The starting design was a 65-residue, three-helix minibinder against an alkyl hydroperoxide reductase subunit C/thiol-specific antioxidant domain-containing protein from Segetibacter.

Target sequence: MSEEKIQLPDFLIAELYKGSLVDLQTFNSDTDYSKTEEKSLEVREPIATTQKISFLGENKKGVIVIVYQLDAVFLKEEDLAFLTNILKACQLNLADIAIINLSKQEIDYNTLQEQLTSKTILLFDVEPSALKLPFMIPAFQAQKFSGSTIMVAPSLSLINKAGSEGKLLKTKLWTSLKVVFDL

Starting binder: NSEEERRLGLERIRRILRRAKDPGERRMLRRFERLVREAPDEELYRVIKEFYYYRYLYRQYKASQ

Modelled complex:
Amino acid sequence: MSEEKIQLPDFLIAELYKGSLVDLQTFNSDTDYSKTEEKSLEVREPIATTQKISFLGENKKGVIVIVYQLDAVFLKEEDLAFLTNILKACQLNLADIAIINLSKQEIDYNTLQEQLTSKTILLFDVEPSALKLPFMIPAFQAQKFSGSTIMVAPSLSLINKAGSEGKLLKTKLWTSLKVVFDL
Amino acid sequence: NSEEERRLGLERIRRILRRAKDPGERRMLRRFERLVREAPDEELYRVIKEFYYYRYLYRQYKASQ
Repeated sequence: MSEEKIQLPDFLIAELYKGSLVDLQTFNSDTDYSKTEEKSLEVREPIATTQKISFLGENKKGVIVIVYQLDAVFLKEEDLAFLTNILKACQLNLADIAIINLSKQEIDYNTLQEQLTSKTILLFDVEPSALKLPFMIPAFQAQKFSGSTIMVAPSLSLINKAGSEGKLLKTKLWTSLKVVFDL
Repeated sequence: NSEEERRLGLERIRRILRRAKDPGERRMLRRFERLVREAPDEELYRVIKEFYYYRYLYRQYKASQ
């Protein structure tokens, strides 16, 4: 009996329920999802504005991560695992950041600042012009603008590749992140 | 474009499920697959975000074993 841990420890289950997540018992009865009350989510966060930004994470530290991935809602699984691991070395967890897939929505820098604290903006395979910013930033370099530190990098998929090219890009990314986060 | 996002969400879950061996992980993956498949359009992003957060927490848990 002892070694079979529950599929998730209690603390993970509690984390899933913190945000009024879907009741895990909803599917025990084979009930049509449309018959389930939808009220749980709106307890914490009332109505979106017309241009509500869709993001993953909770942005507790104002670290915005912008990607462009046509074949994912936010990020591919492998790239998310890589990103979260390297940001963990920066002492950041998923709750500290906000991940935005720019292939799924159009936003500019002003809209971003109106809706999200944006102290750091990491652009992966996204140029500043995609946010309607009037400047360029060379890859792996950062620039301060209007209270934000903005860095540009190649795609996460490219950096995450195995082999010598991926190793070089991972080193450049890590070096740049140490500068951006003053590590 | 809820139809495309649902397709992408399901594809991701199913890809992970094909490789998952842990019974608890498989149970949660099947639950999220059902949730994404059956969610109304207005709930779809919420359910997909919850799945991403579950995967993140699961990876943290596995790394701590």

Helix 3 supplied most of the interface. Its Y52 and Y56 lay against target leucines and hydrogen-bonded to the target backbone, while R55 and R59 paired with target E77. From helix 1, R12 also reached target E77, and L8 rested on target D71 and A72. Every structure and binding change here was computed, not measured. Each mutant was built on the best design so far, called the baseline, and residues belong to the binder unless assigned to the target.

The R34→I, E38→M, Y52→W mutant was predicted to bind far worse and was dropped. No reliable pose emerged. R34 and E38 had contributed little from helix 2, whereas Y52 had bonded to the backbone of target F74 and L75. Tryptophan is bulkier and lacks the hydroxyl, making that swap the likeliest suspect.

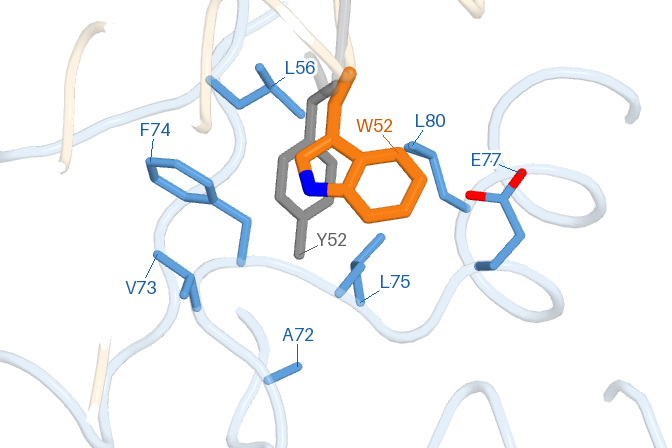
Y52→W near target L56, F74 and L75, with the old side chain gray, the new one orange and target residues blue. These views use one predicted model apiece and draw its polar contacts as dashes; a bond that most other predictions lack is treated as absent in the text.

With L8→K, G24→H and R27→Y, predicted binding came out far weaker than the baseline's, and the binder's placement was uncertain. Only L8 had steadily touched the target, so putting a charge in its packing site may have been costly.

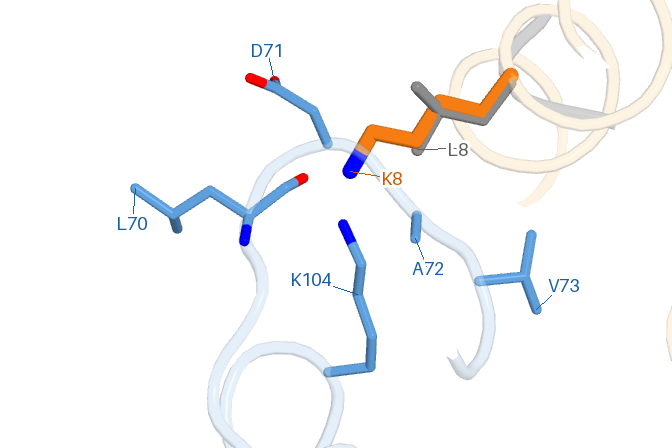
L8→K near target D71, A72 and V73.

Against the baseline, Y53→W was computed to bind far better. Tyrosine had packed against target L94, and the larger indole also reached target G57, E58 and A95. That broader fit plausibly outweighed the contacts lost as the binder shifted, including L35's with target F27. This mutant became the baseline.

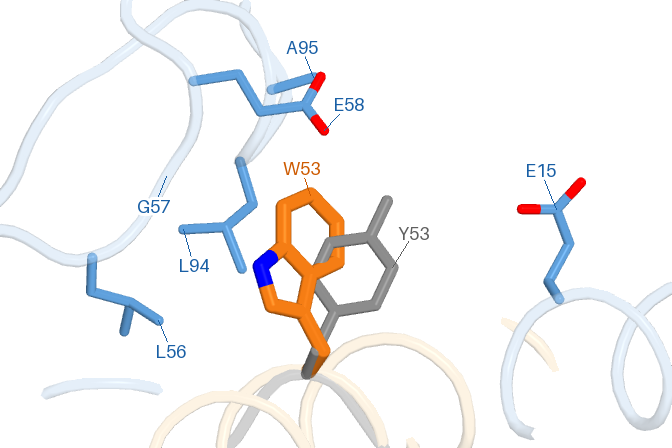
Y53→W near target G57, E58, L94 and A95.

For the I16→M, Y45→E, Q60→E, Y61→R mutant, predicted affinity improved. E60 turned a hydrogen bond with target K88 into a salt bridge, despite lying near target E3. M16 still leaned on target E77, E45 kept the hydrogen bond to target S54, and R61 grazed target E15 and G19. In the shifted pose, E4 paired with target K104. Better charge matching may explain the gain, and all four swaps were carried forward.

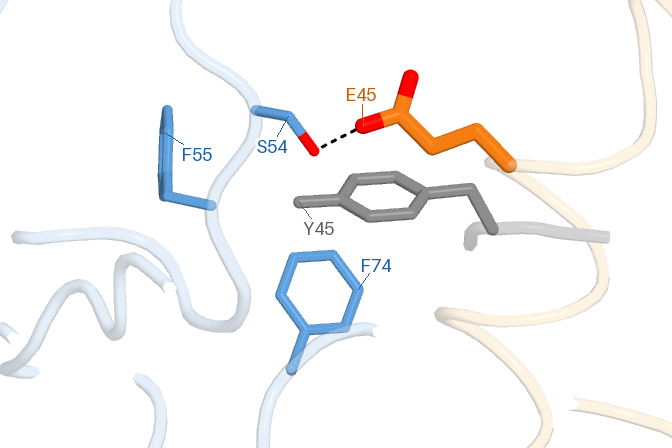
Y45→E near target S54, F55 and F74.

The modelled complex bearing E45→T, Y54→M and Y56→F was likely much looser than the baseline's. F56 still touched target T84 and L94 but, having no hydroxyl, lost the backbone hydrogen bond. T45 gave up the bond to target S54 and M54 left target L12, so any of them could have contributed.

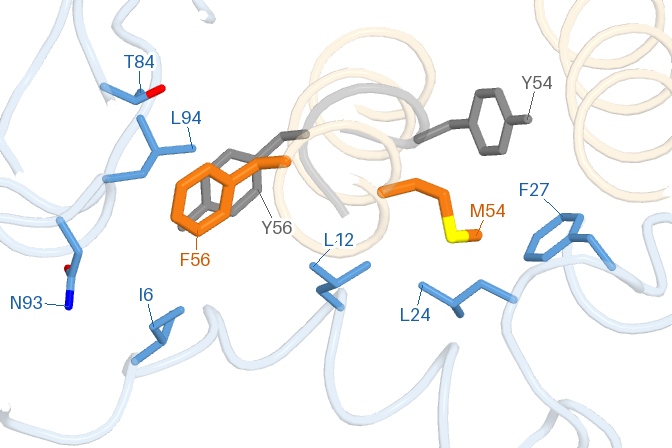
Y56→F and Y54→M near target L12, T84 and L94.

Introducing E4→G, R27→Y and I48→L brought a steep decline in predicted binding and no dependable pose. Glycine could not replace E4's salt bridge to target K104 and tends to weaken helices, while leucine changed the shape that had met target V73.

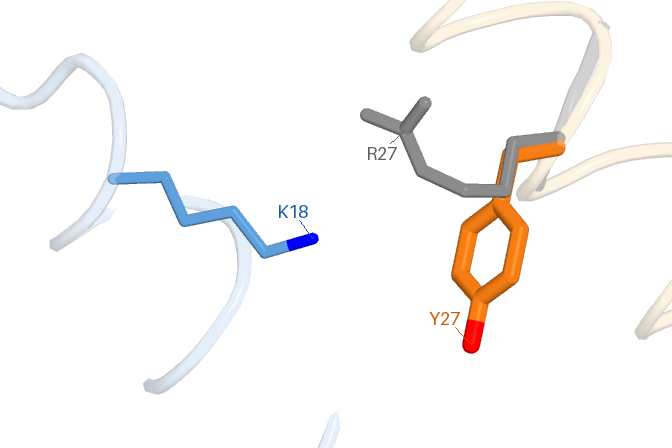
R27→Y near target K18.

The L8→F, Y56→N, R59→L, E60→M mutant was dropped, with far worse computed binding. It could not be placed confidently, but the swaps removed the ring lying on target L94 and the charges paired with target E77 and K88.

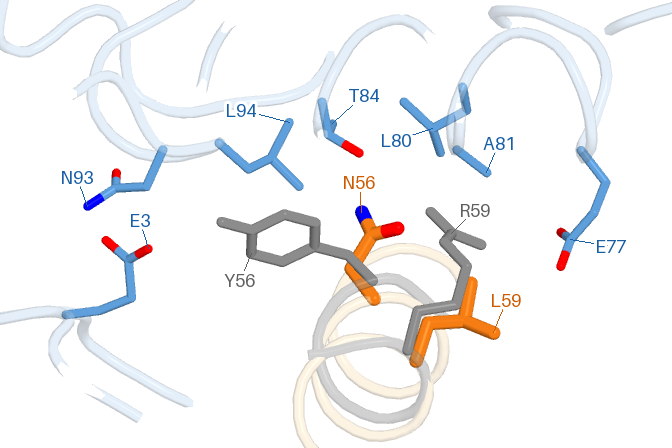
R59→L and Y56→N near target E77, A81, T84 and L94.

With L8→E, R31→M and R46→E, modelled binding came out much weaker. E8 lost leucine's packing on target D71, A72 and V73, and the binder sat in a different pose. Position 31 moved from target F11 to target S54, F55 and F74, while E46 paired with target K76 but lay near the like charge of target E77. These new contacts apparently did not make up for the old fit.

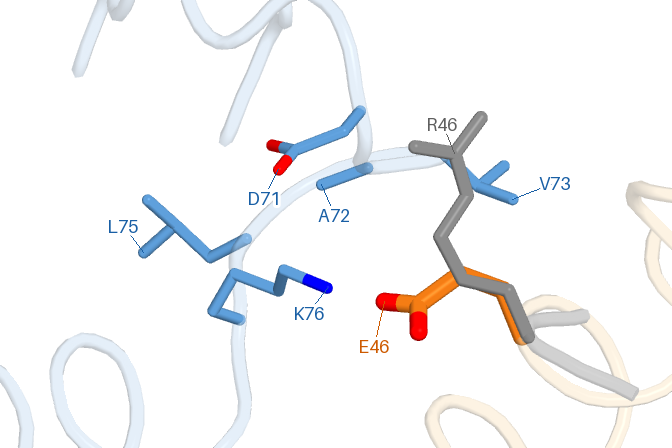
R46→E near target A72 and K76.

Compared with the baseline, the reversion R61→Y was predicted to bind worse. Tyrosine packed against target P9, whereas arginine had only brushed target E15 and G19, so the contacts alone did not explain the loss. A positive charge may have suited this acidic neighborhood.

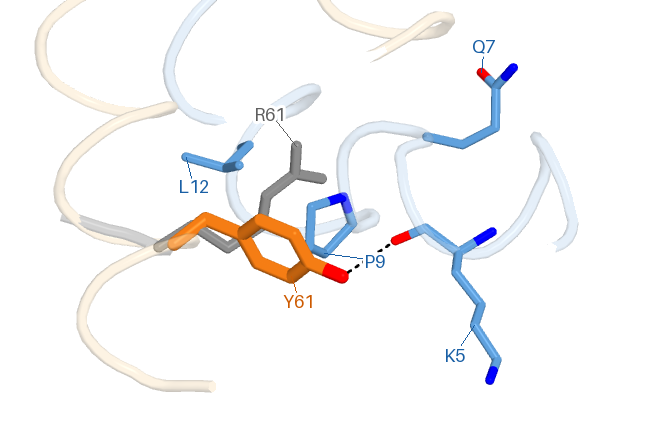
R61→Y near target Q7, P9 and L12.

For the E5→S, R12→V, M28→K, Y56→I mutant, computed affinity declined sharply. V12 lost the salt bridge to target E77, K28 left target F11 and E15, and S5 scarcely reached target V73. I56 still packed but made no backbone hydrogen bond. Y52's backbone bonds and E60's salt bridge also vanished, showing how a shift could disturb unchanged residues.

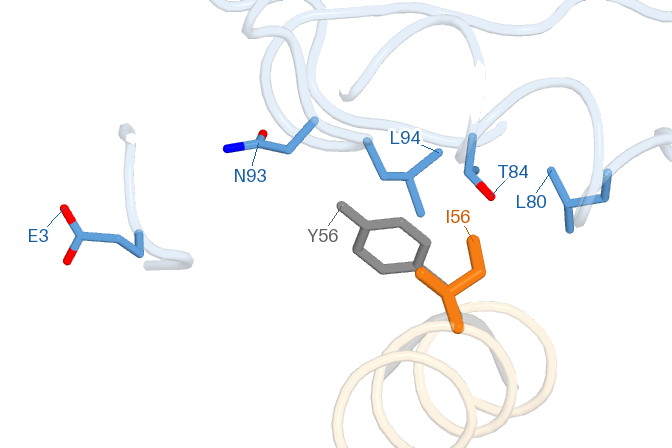
Y56→I near target L80, T84 and L94.

The complex bearing R27→S was predicted to be about as tight as the baseline's. Neither side chain steadily touched the target from this helix 2 position, which probably explained the tolerance. The swap was not kept.

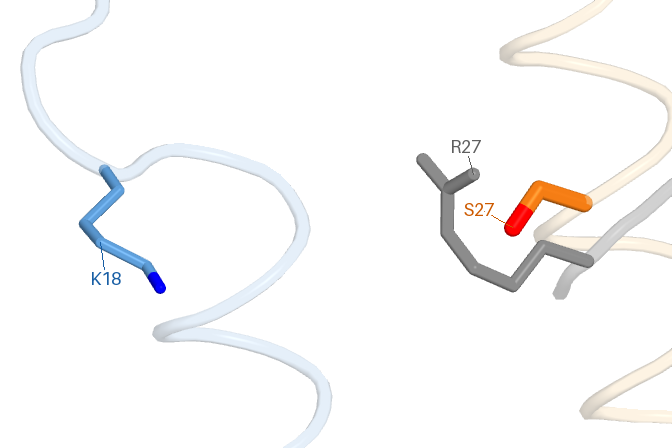
R27→S near target K18.

Introducing L8→V, R12→N, R59→K and E60→K lowered predicted binding. V8 kept leucine's partners, and K59 still paired with target E77. However, N12 traded its salt bridge for a bond to the backbone of target D71, and K60 could not pair with the equally positive target K88. Those lost charge pairs may have caused the decline.

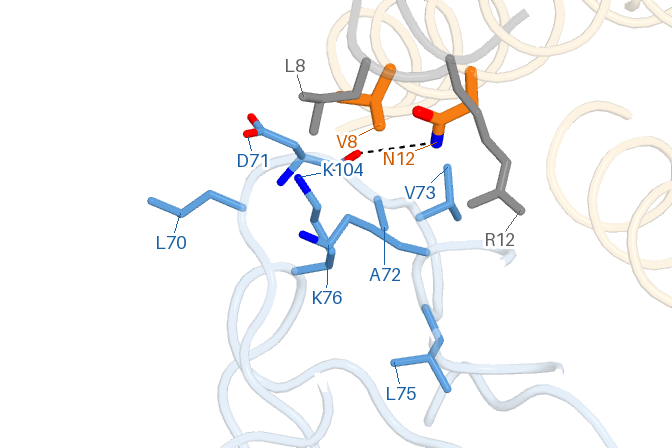
L8→V and R12→N near target D71, A72 and V73.

The R46→I, I48→K, Y54→H, L57→F mutant was expected to bind far worse and was discarded. With no trustworthy pose, the cause was uncertain. Candidates included a charge where I48 had met target V73 and a smaller, more polar ring where Y54 had met target L12.

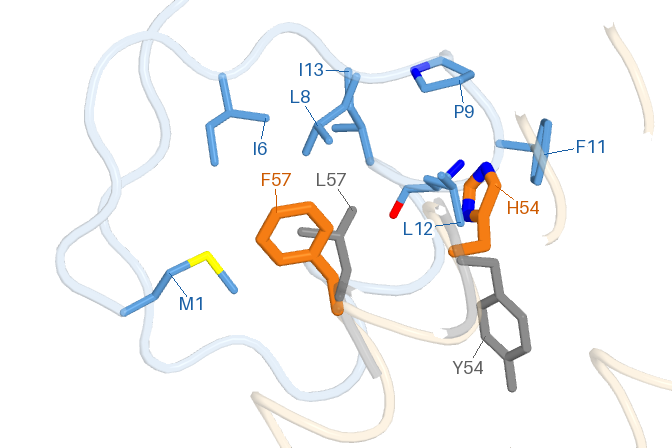
L57→F and Y54→H near target L8, P9 and L12.

With E4→Y, L8→D, W53→Y and Y54→R, computed binding came out far weaker, with no clear pose. The mutant undid the favorable tryptophan swap, removed the charge facing target K104 and put charges at positions that had provided packing.

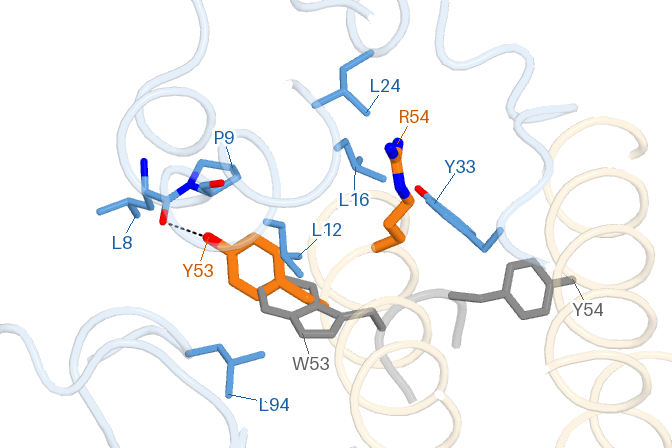
W53→Y and Y54→R near target L12, L16 and L94.

The modelled complex bearing E5→L, Y54→F and R61→P was likely far looser. L5 stayed on target V73, but F54 lost target L12, and proline may have distorted the end of helix 3. As the binder shifted, Y52 lost its bond to target F74 and its packing on target L80, and R55 lost its salt bridge.

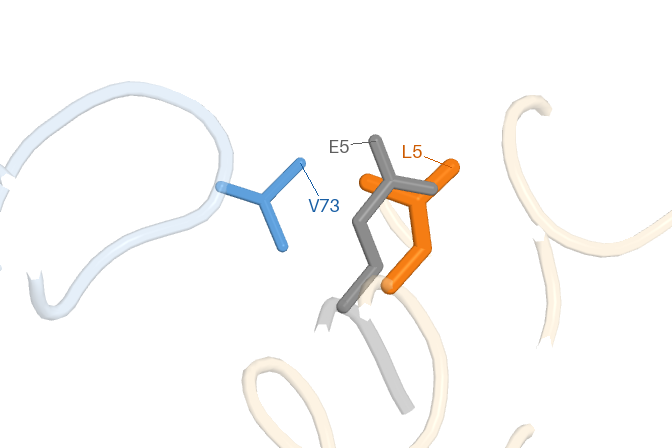
E5→L near target V73.

Introducing E50→S, Y52→H, R55→M and S64→E produced a large fall in predicted binding. The shorter H52 bonded to target E77 instead of the backbone of target F74 and L75, while M55 and R12 made no salt bridge to target E77. Position 50 moved from target P9 to target L16, and position 64 remained out of contact. Losing the tyrosine was again a plausible cause, though not an isolated one.

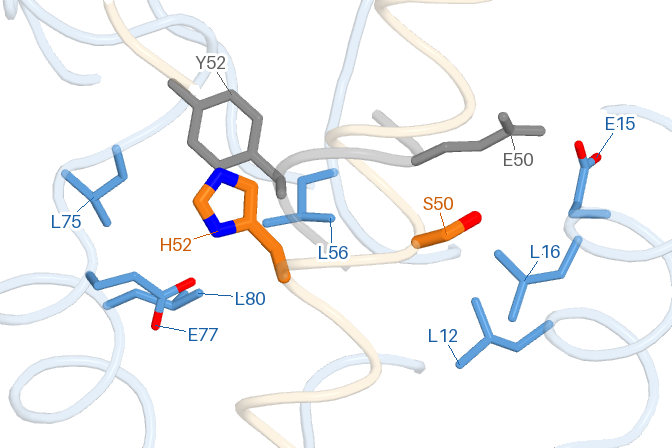
Y52→H and E50→S near target L16, L56, E77 and L80.

The E5→D, R12→M, R55→Q mutant was a keeper, predicted to bind better. D5 stayed on target V73 and added a salt bridge to target K104. M12 packed against target E77, Q55 just skimmed it, and R15 now paired with it in place of R12, R55 and R59. The new bridges, or less crowding of positive charge, may have helped, but the swaps were not tested separately.

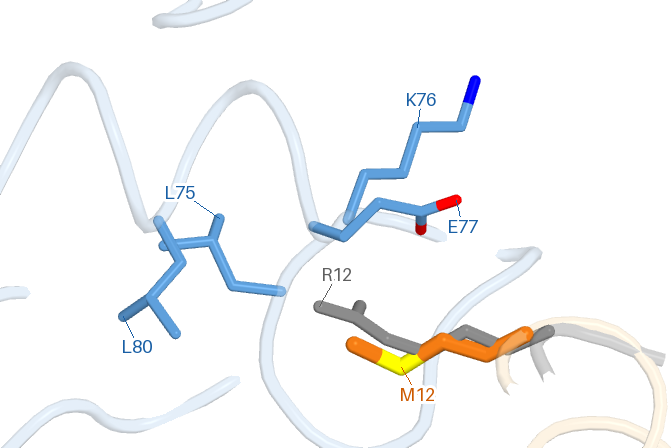
R12→M near target K76, E77 and L80.

That mutant was the best overall, with a confidently modelled interface and far better predicted binding than the start. It carried E5→D, R12→M, I16→M, Y45→E, Y53→W, R55→Q, Q60→E and Y61→R.

Final binder: NSEEDRRLGLEMIRRMLRRAKDPGERRMLRRFERLVREAPDEELERVIKEFYWYQYLYRERKASQ

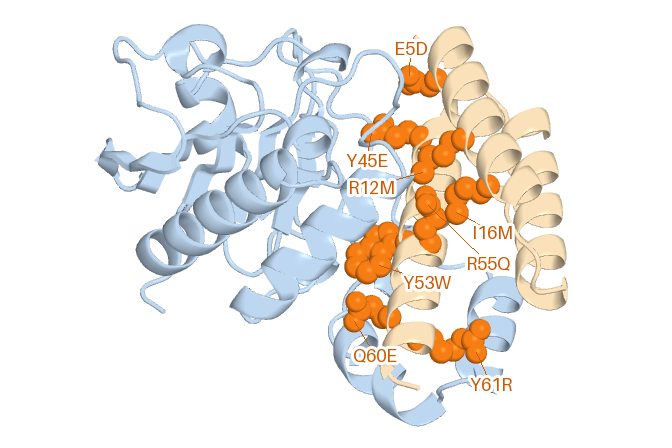
The final complex, with the target pale blue, the binder pale orange and side chains that differ from the start as orange spheres.

The predictions favored an aromatic core on helix 3, with tryptophan at 53 spanning target G57, E58, L94 and A95, and tyrosines at 52 and 56 combining packing with backbone hydrogen bonds. Around it they favored acids at 4 and 5 facing target K104, an acid at 60 facing target K88, and arginine at 61. Target E77 was well served by methionines at 12 and 16 with arginines at 15 and 19. Of these preferences, only W53 and R61 rested on single swaps.

Every mutant that replaced L8, Y52, Y54 or Y56 fared worse, though always alongside other swaps. The predictions therefore favored keeping those residues and avoiding charges at the packing positions 8 and 48, a positive charge at 60, and glycine or proline in the contacting helices.